# Mutating a nanobody against a PadR-family regulator

The target is a PadR N-terminal domain-containing transcription regulator, from a family of DNA-binding proteins. The binding site spans a helical surface and the strands beside it.

Target sequence: MGNSKLYRGSLHTIILKLLEEHGKMYGYEITQKVKEITKGELNITEGALYPALHKLEAEELLDVEIAKVENRLRKYYKLTEKGSIETESKLKELEEYIRNMHTLVNAKWSI

The binder is a nanobody, with starting sequence: EVQLVESGGGLVQAGGSLRLSCVASGINIKDGFMAWYRQPPGNERDWVATIFGSTTLYADSVKGRFTVSRDNAKNTLYLQMNSLEPEDTATYYCWDERRDIWGQGTLVTVSS

Here is the predicted structure of the unmutated complex.
């Protein structure tokens, strides 16, 4: 089961990474892709997802587009140019965090 | 659990008005991308109106006659339908994009 509190510090980066990789996505599609990629281990709740999307949009990291899919109108999100730059920066920060945690957890990790 | 329940449908003469309600439970409509759709007898379900944030969107066939709104305190979505015409006869459905869920619908019949 995913832990939404542990996830909170990385949620923006996850959203940005998905949009970088897949182009535009609507919110439900984002939750399903994360679940698919992590084989059900990480589940983003709508209570966490939509506030994060709104904040990223307000920070001008995302643009929105209304489009018709399967006879329904949906709100798509995509990266702005600023969002693409920020995504690269956030991914570098996350990679460093993961490397440091891997070292701390393993104590004897080395080549 | 998440549930949407429509009400307010009925029989009305052409030129009349109706107000539909969609009460949501288990989900907060305040932050939602929500919509009204309708299904005329023997036809596919058609988009009517959408609301999200302060933005409202309408199908050309209803623009100027229908108004979508919401009351966050009552967790209720509304559709005010004015100047009704026989072609507005349909079952009207409330839809929430976040959960991809529908209400059970409320029938509106507009007689000439």
């Amino acid at each position: 089961m995913g832990n939404s509190k542990l996830y909170r510090g990385s949620l923006h980066t996850i959203i940005l990474k998905l949009l970088e990789e897949h182009g535009k996505m609507y919110g439900y599609e984002i939750t399903q892709k994360v679940k698919e990629i992590t084989k059900g281990e990480l589940n983003i709740t709508e209570g966490a997802l939509y506030p994060a999307l709104h904040k990223l949009e307000a920070e001008e990291l995302l643009d929105v587009e209304i489009a018709k899919v399967e006879n329904r109108l949906r709100k798509y999100y995509k990266l702005t140019e600023k969002g693409s730059i920020e995504t690269e920066s956030k991914l570098k920060e996350l990679e460093e965090y993961i490397r440091n945690m891997h070292t701390l957890v393993n104590a004897k990790w080395s080549i | 659990e998440v549930q949407l329940v429509e009400s307010g449908g009925g029989l009305v003469q052409a030129g009349g008005s109706l107000r539909l309600s969609c009460v949501a439970s288990g989900i907060n409509i305040k932050d939602g991308f929500m919509a009204w759709y309708r299904q005329p007898p023997g036809n596919e379900r058609d988009w009517v109106a959408t609301i999200f944030g302060s933005t409202t969107l309408y199908a050309d066939s209803v623009k100027g006659r229908f108004t979508v709104s919401r009351d966050n305190a009552k967790n209720t979505l509304y559709l005010q339908m004015n100047s009704l015409e026989p072609e507005d006869t349909a079952t009207y459905y409330c839809w929430d994009e976040r959960r991809d869920i529908w209400g059970q619908g409320t029938l509106v019949t507009v007689s000439s």

Residues are numbered sequentially along each chain, not by an antibody scheme. All structures and effects here are predictions, not measurements, and real binding may differ.

The target's helices present acidic E46, aromatic Y50 and H54, while its strands carry greasy I66 and L73 among basic R72, R74 and K75. The nanobody meets them with its three binding loops (CDR1, CDR2 and CDR3) and part of its framework. Each variant is built on the best design so far, called the working design, and compared with it.

## F to D at position 52 and R to Y at position 98

If we swap in D for F at position 52 and Y for R at position 98, does the binder hold the target any differently? Yes, it is predicted to hold far better, and this variant becomes the working design.

In CDR2, F52 packed against the target's I66 and K75. D52 forms a salt bridge with K75 and a hydrogen bond with H54, though it sits near the like charge of E57. In CDR3, R98 packed only against the target's Y50, whereas Y98 nestles among G27, Y28, T31, E46, L49 and Y50 and hydrogen-bonds to T31. A carboxylate suits a lysine, and a hydroxyl-tipped ring suits a partly polar pocket, so either mutation could contribute.

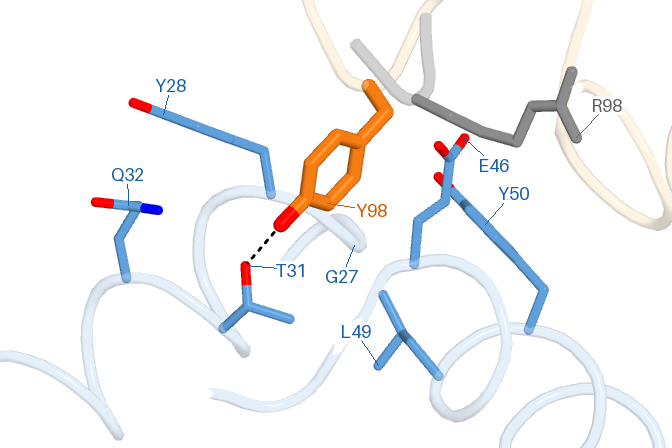
R to Y at position 98 beside the target's Y28, T31, E46 and Y50, with the old side chain gray, the new one orange and target residues blue. The close-ups each come from a single predicted structure, whose polar contacts are dashed; some don't hold up in repeat predictions, and the text doesn't count them.

## E to W at position 97 and D to W at position 100

A colleague thinks that E to W at position 97 with D to W at position 100 weakens binding. Does the prediction agree? Yes, predicted binding is far poorer, and the working design stays.

In CDR3, E97 lay against the target's R74 and made backbone-mediated hydrogen bonds with R74 and K75, while D100 formed salt bridges with R72 and R74. The model cannot place this variant reliably. Two bulky, uncharged rings probably suit this basic strand less well than two acids.

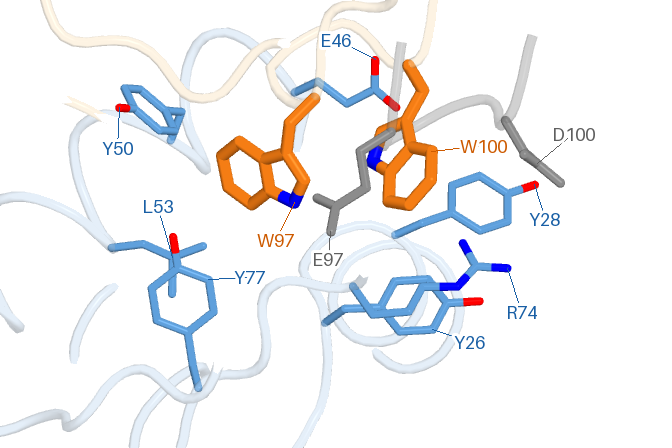
E to W at position 97 and D to W at position 100, with the target's Y26, Y50 and R74.

## Y to D at position 98

Is Y to D at position 98 likely to harm binding? Yes, it is predicted to be very harmful, and Y98 is kept.

No dependable binding arrangement emerges. Aspartate is probably too short to fill the tyrosine's pocket, and it would bring negative charge toward the target's E46. As a lone mutation, it shows how much the modelled complex depends on this position.

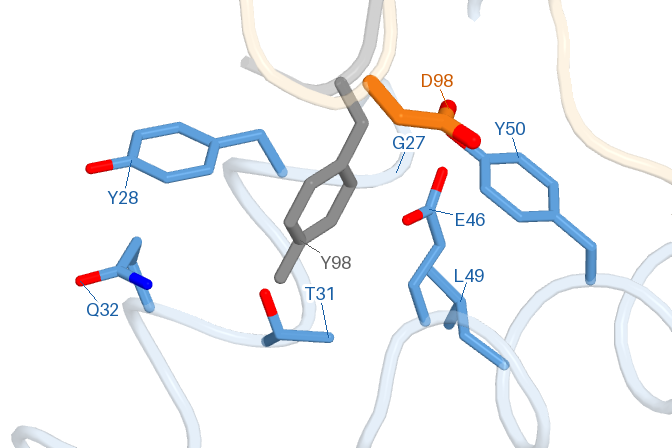
Y to D at position 98, overlaid on the earlier design's pose, near the target's Y28, T31, E46 and Y50.

## F to G at position 33 and E to R at position 97

With F to G at position 33 and E to R at position 97, is binding stronger or weaker? Much weaker, the model predicts, so neither mutation is kept.

F33 in CDR1 rested on the target's I66 and K75, and glycine has no side chain to offer them. Arginine at 97 would put positive charge beside the target's R74. Either might explain why the variant finds no convincing fit.

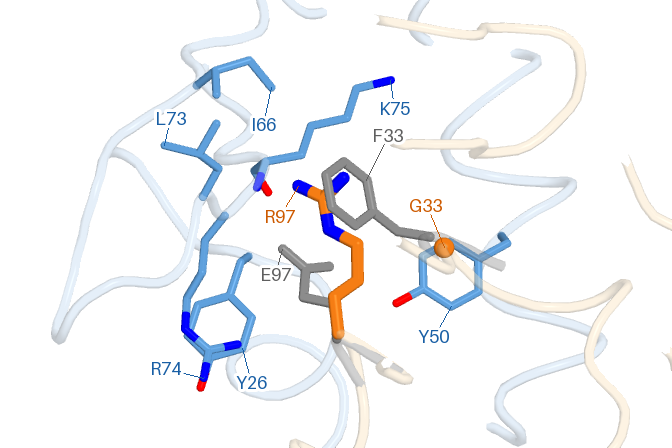
F to G at position 33 and E to R at position 97, overlaid on the earlier design's pose, with the target's I66, R74 and K75.

## W to K at position 95 and Y to N at position 98

Does changing W to K at position 95 and Y to N at position 98 alter the binder's hold? Yes, the predicted hold is far weaker, and both mutations are dropped.

W95 in CDR3 lay across the target's R72, L73 and R74. A broad ring packs well against arginines, whereas lysine may repel them, and N98 is small for the tyrosine's pocket. These remain inferences, because the variant's position on the target is uncertain.

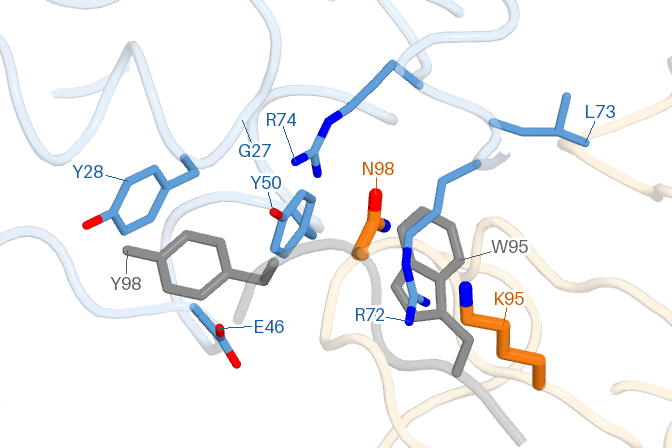
W to K at position 95 and Y to N at position 98, with the target's Y28, Y50, R72 and R74.

## D to E at position 52

Is a colleague right to expect poorer binding from D to E at position 52? Yes, predicted binding is far poorer, so D52 stays.

The aspartate engaged both H54 and K75 of the target. Glutamate keeps the charge and adds just one methylene group, yet the model no longer settles on a complex. Charge alone seems insufficient, and the exact placement of the carboxylate may matter.

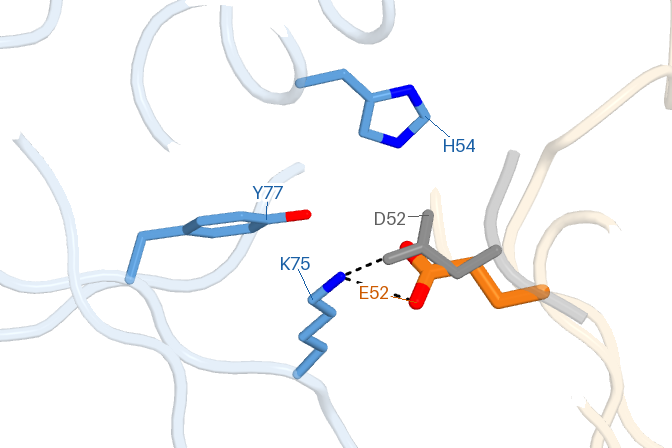
D to E at position 52, with the target's H54, K75 and Y77.

## F to E at position 33 and E to I at position 97

Are F to E at position 33 and E to I at position 97 likely to be harmful? Yes, predicted binding falls sharply, and the working design stands.

The variant has no trustworthy docked structure. E33 would set a charge where a ring met the target's greasy I66, and I97 removes an acid from beside R74. The two effects cannot be separated here.

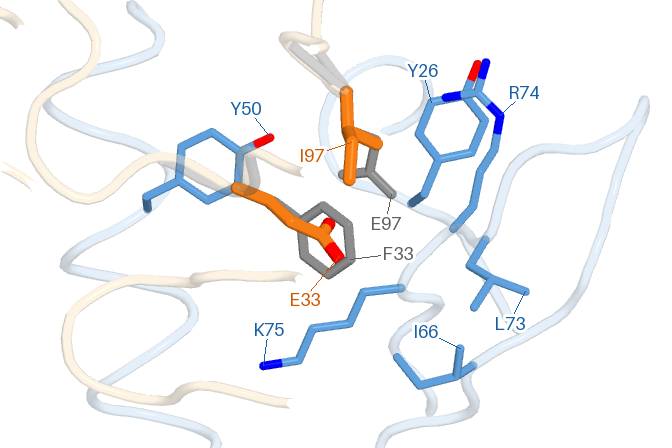
F to E at position 33 and E to I at position 97, overlaid on the earlier design's pose, with the target's I66, R74 and K75.

## D to E at position 52 and R to H at position 99

Which word fits binding after D to E at position 52 and R to H at position 99, stronger or weaker? Weaker, by a wide predicted margin, and the variant is set aside.

R99 in CDR3 formed a salt bridge with the target's E46, which a shorter, mostly neutral histidine is unlikely to match. The model again cannot place the binder, but E52 has that effect alone, so we learn little about H99.

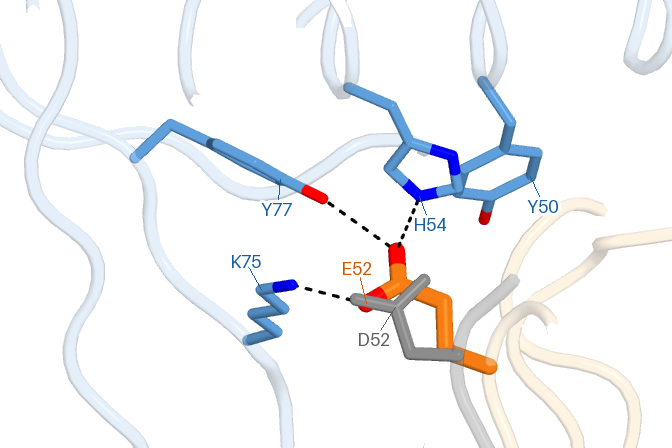
D to E at position 52, with the target's Y50, H54, K75 and Y77.

## Y to D at position 98 and D to P at position 100

If we introduce Y to D at position 98 and D to P at position 100, does the hold change? Yes, it is expected to be far worse, and neither is carried forward.

No reliable complex is found. Proline cannot reproduce D100's salt bridges with the target's R72 and R74, and it restricts the loop's backbone. D98 is damaging enough alone, however, to hide any cost of proline.

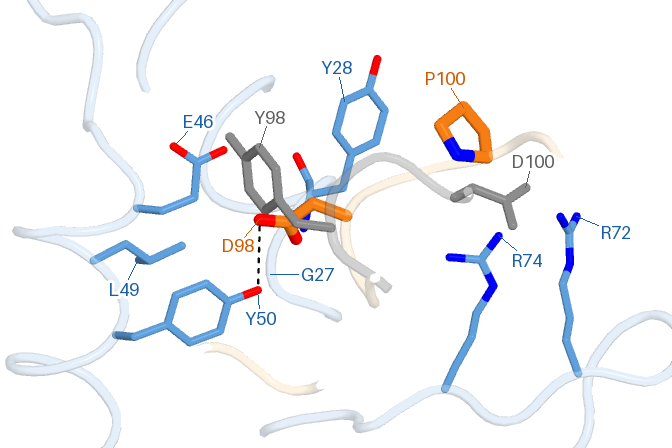
Y to D at position 98 and D to P at position 100, with the target's E46, Y50, R72 and R74.

## D to F at position 52 and Y to Q at position 98

A colleague suspects that D to F at position 52 with Y to Q at position 98 binds more poorly. Is that so? Yes, predicted binding is worse, and the working design is retained.

The restored F52 touches the target's I66 but gives up the bonds to H54 and K75. Q98 reaches only Y50, through packing and a backbone hydrogen bond. The binder still docks, and its E97 gains a salt bridge with R74, but this apparently does not offset the losses.

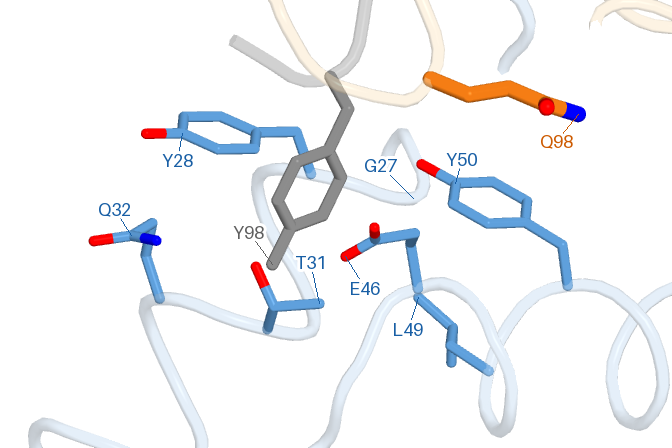
Y to Q at position 98, with the target's Y28, T31, E46 and Y50.

## G to N at position 53 and Y to D at position 98

Should we expect harm from G to N at position 53 and Y to D at position 98? Yes, the computed loss is large, and both are discarded.

G53 in CDR2 only grazed the target's H54. Asparagine might reach further, but the variant yields no credible arrangement to inspect. D98 could account for the whole result.

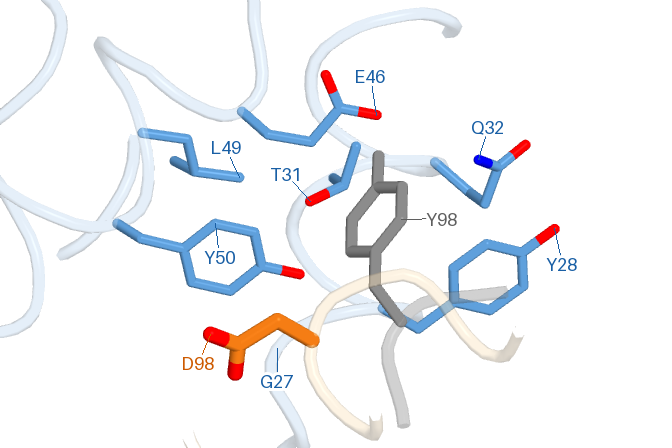
Y to D at position 98, with the target's G27, Y28, T31 and Y50.

## F to L at position 33

Does F to L at position 33 make binding stronger or weaker? Stronger, according to the prediction, and this variant becomes the working design.

L33 keeps the phenylalanine's contact with the target's K75 but leaves I66. Elsewhere, the binder's E97 now touches Y26, its D52 is no longer close to the like-charged E57, and its Y98 loses contact with L49. A smaller side chain that is still hydrophobic may let the loops settle more comfortably, though the contacts do not clearly explain the gain.

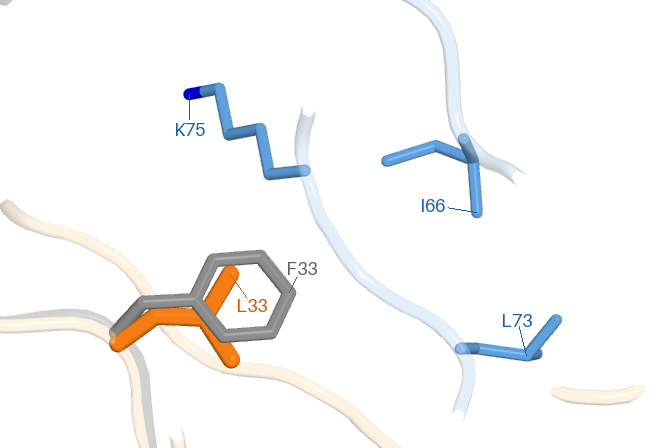
F to L at position 33, with the target's I66, L73 and K75.

## E to W at position 97 and Y to R at position 98

With E to W at position 97 and Y to R at position 98, does the binder hold on any differently? Yes, its predicted grip is far weaker, so the working design stays.

The model cannot dock this variant with confidence. Tryptophan may crowd the space E97 occupied by the target's Y26 and R74. Arginine at 98, as in the starting design, probably leaves much of the tyrosine's pocket unused.

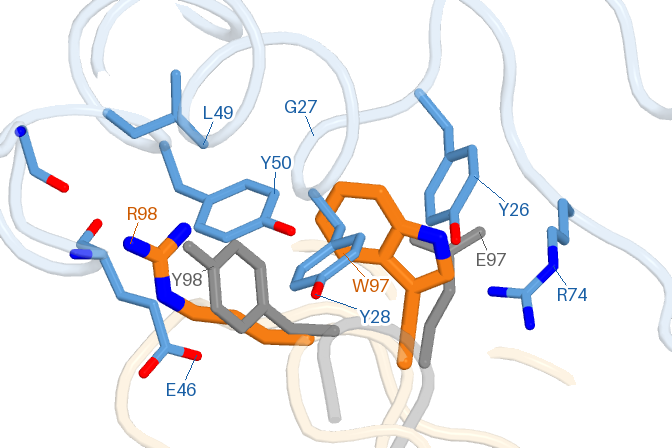
E to W at position 97 and Y to R at position 98, overlaid on the earlier design's pose, with the target's Y26, Y50 and R74.

## E to Q at position 97 and Y to E at position 98

Would a colleague be right that E to Q at position 97 with Y to E at position 98 weakens binding? Yes, it is predicted to weaken greatly, and neither mutation is adopted.

The pair shifts a negative charge one place along CDR3, away from the target's R74 and toward its E46, and removes the ring. That mismatch plausibly explains why no clear complex forms.

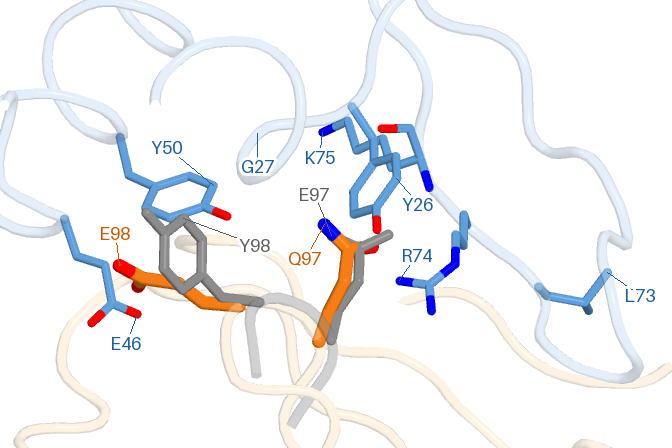
E to Q at position 97 and Y to E at position 98, overlaid on the earlier design's pose, with the target's E46, Y50 and R74.

## D to I at position 31 and Y to M at position 98

Are D to I at position 31 and Y to M at position 98 likely to hurt? Yes, predicted binding is far worse, and the working design is unchanged.

D31 in CDR1 merely brushed the target's E46, G47 and Y50, while I31 packs against Y50. M98 keeps G27 and Y50 but loses Y28, E46 and the hydrogen bond to T31. The binder's D52 also lets go of H54. Despite some new contacts along the strands, greasy side chains seem a poor substitute here.

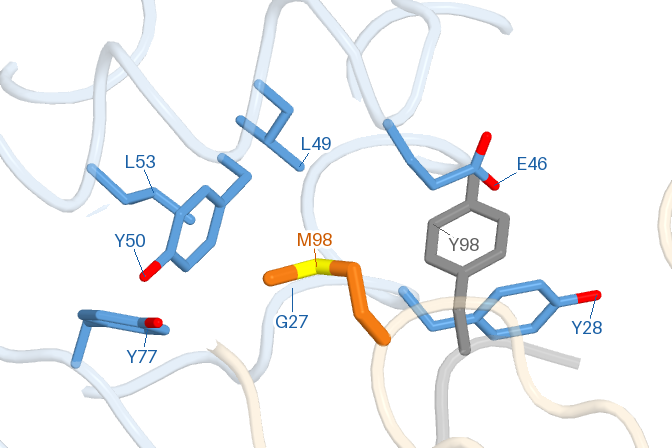
Y to M at position 98, with the target's G27, Y28, E46 and Y50.

## G to V at position 32 and R to Q at position 99

After G to V at position 32 and R to Q at position 99, is binding stronger or weaker? Weaker in the prediction, so both are left behind.

In CDR1, G32 scarcely met the target's Y50, whereas V32 packs against it and E46. Q99 loses the arginine's salt bridge with E46 and only skims Y28. The lost charge pair may outweigh the added packing, although valine could also strain a loop shaped around glycine.

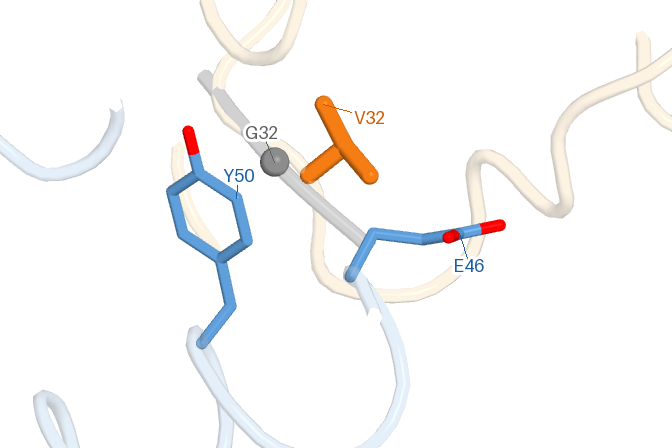
G to V at position 32, with the target's E46 and Y50.

## M to I at position 34 and G to T at position 53

If we swap in I for M at position 34 and T for G at position 53, does the hold change? Yes, it is predicted to improve, and both mutations are kept.

Position 34 in CDR1 makes no lasting target contact with either side chain. T53 packs against the target's H54, which glycine hardly reached, while D52 gives up its own contact with H54. The binder's S54 gains hydrogen bonds to E57 and K75, and its T55 gains one to K75. A better-seated CDR2 is a plausible cause, but I34 may help indirectly.

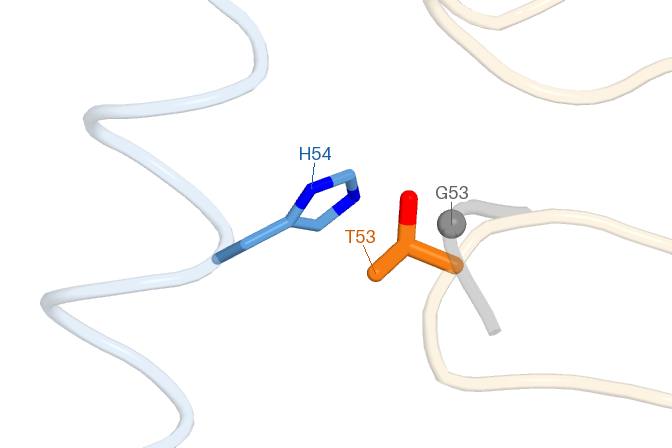
G to T at position 53, with the target's H54.

## What this target wants from a binder

That last variant is the best design overall. It carries L33, I34, D52, T53 and Y98, has a confidently modelled interface, and is predicted to bind far better than the starting nanobody.

Final sequence: EVQLVESGGGLVQAGGSLRLSCVASGINIKDGLIAWYRQPPGNERDWVATIDTSTTLYADSVKGRFTVSRDNAKNTLYLQMNSLEPEDTATYYCWDEYRDIWGQGTLVTVSS

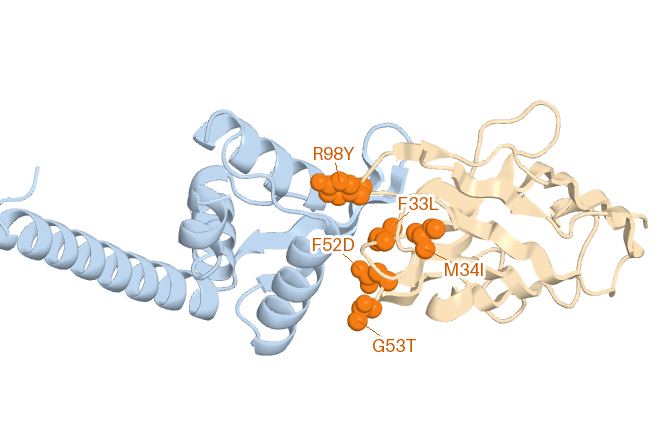
The final complex, with the target pale blue, the binder pale orange and side chains that differ from the start as orange spheres.

On the helical surface, the predictions favor tyrosine at binder position 98, filling the pocket by the target's Y28 and Y50 and hydrogen-bonding to T31. Next to it, R99 supplies a positive partner for the target's E46.

Along the basic strand, they favor keeping the binder's acidic E97 and D100 and aromatic W95 against R72 and R74, although these were only changed alongside other positions. The framework residues Y37, R45, W47 and W102 support this side and were never varied. Around the target's K75, H54 and E57, the preferred set is a short acid at binder position 52, small hydroxyl-bearing residues at 53 to 55, and leucine over phenylalanine at 33.

The clearest things to avoid are aspartate at 98 and glutamate at 52, each of which alone sharply lowers predicted binding. Paired mutations also caution against any other replacement tried for Y98, glycine or an acid at 33, positive charge facing the target's arginines, and giving up salt bridges for extra packing.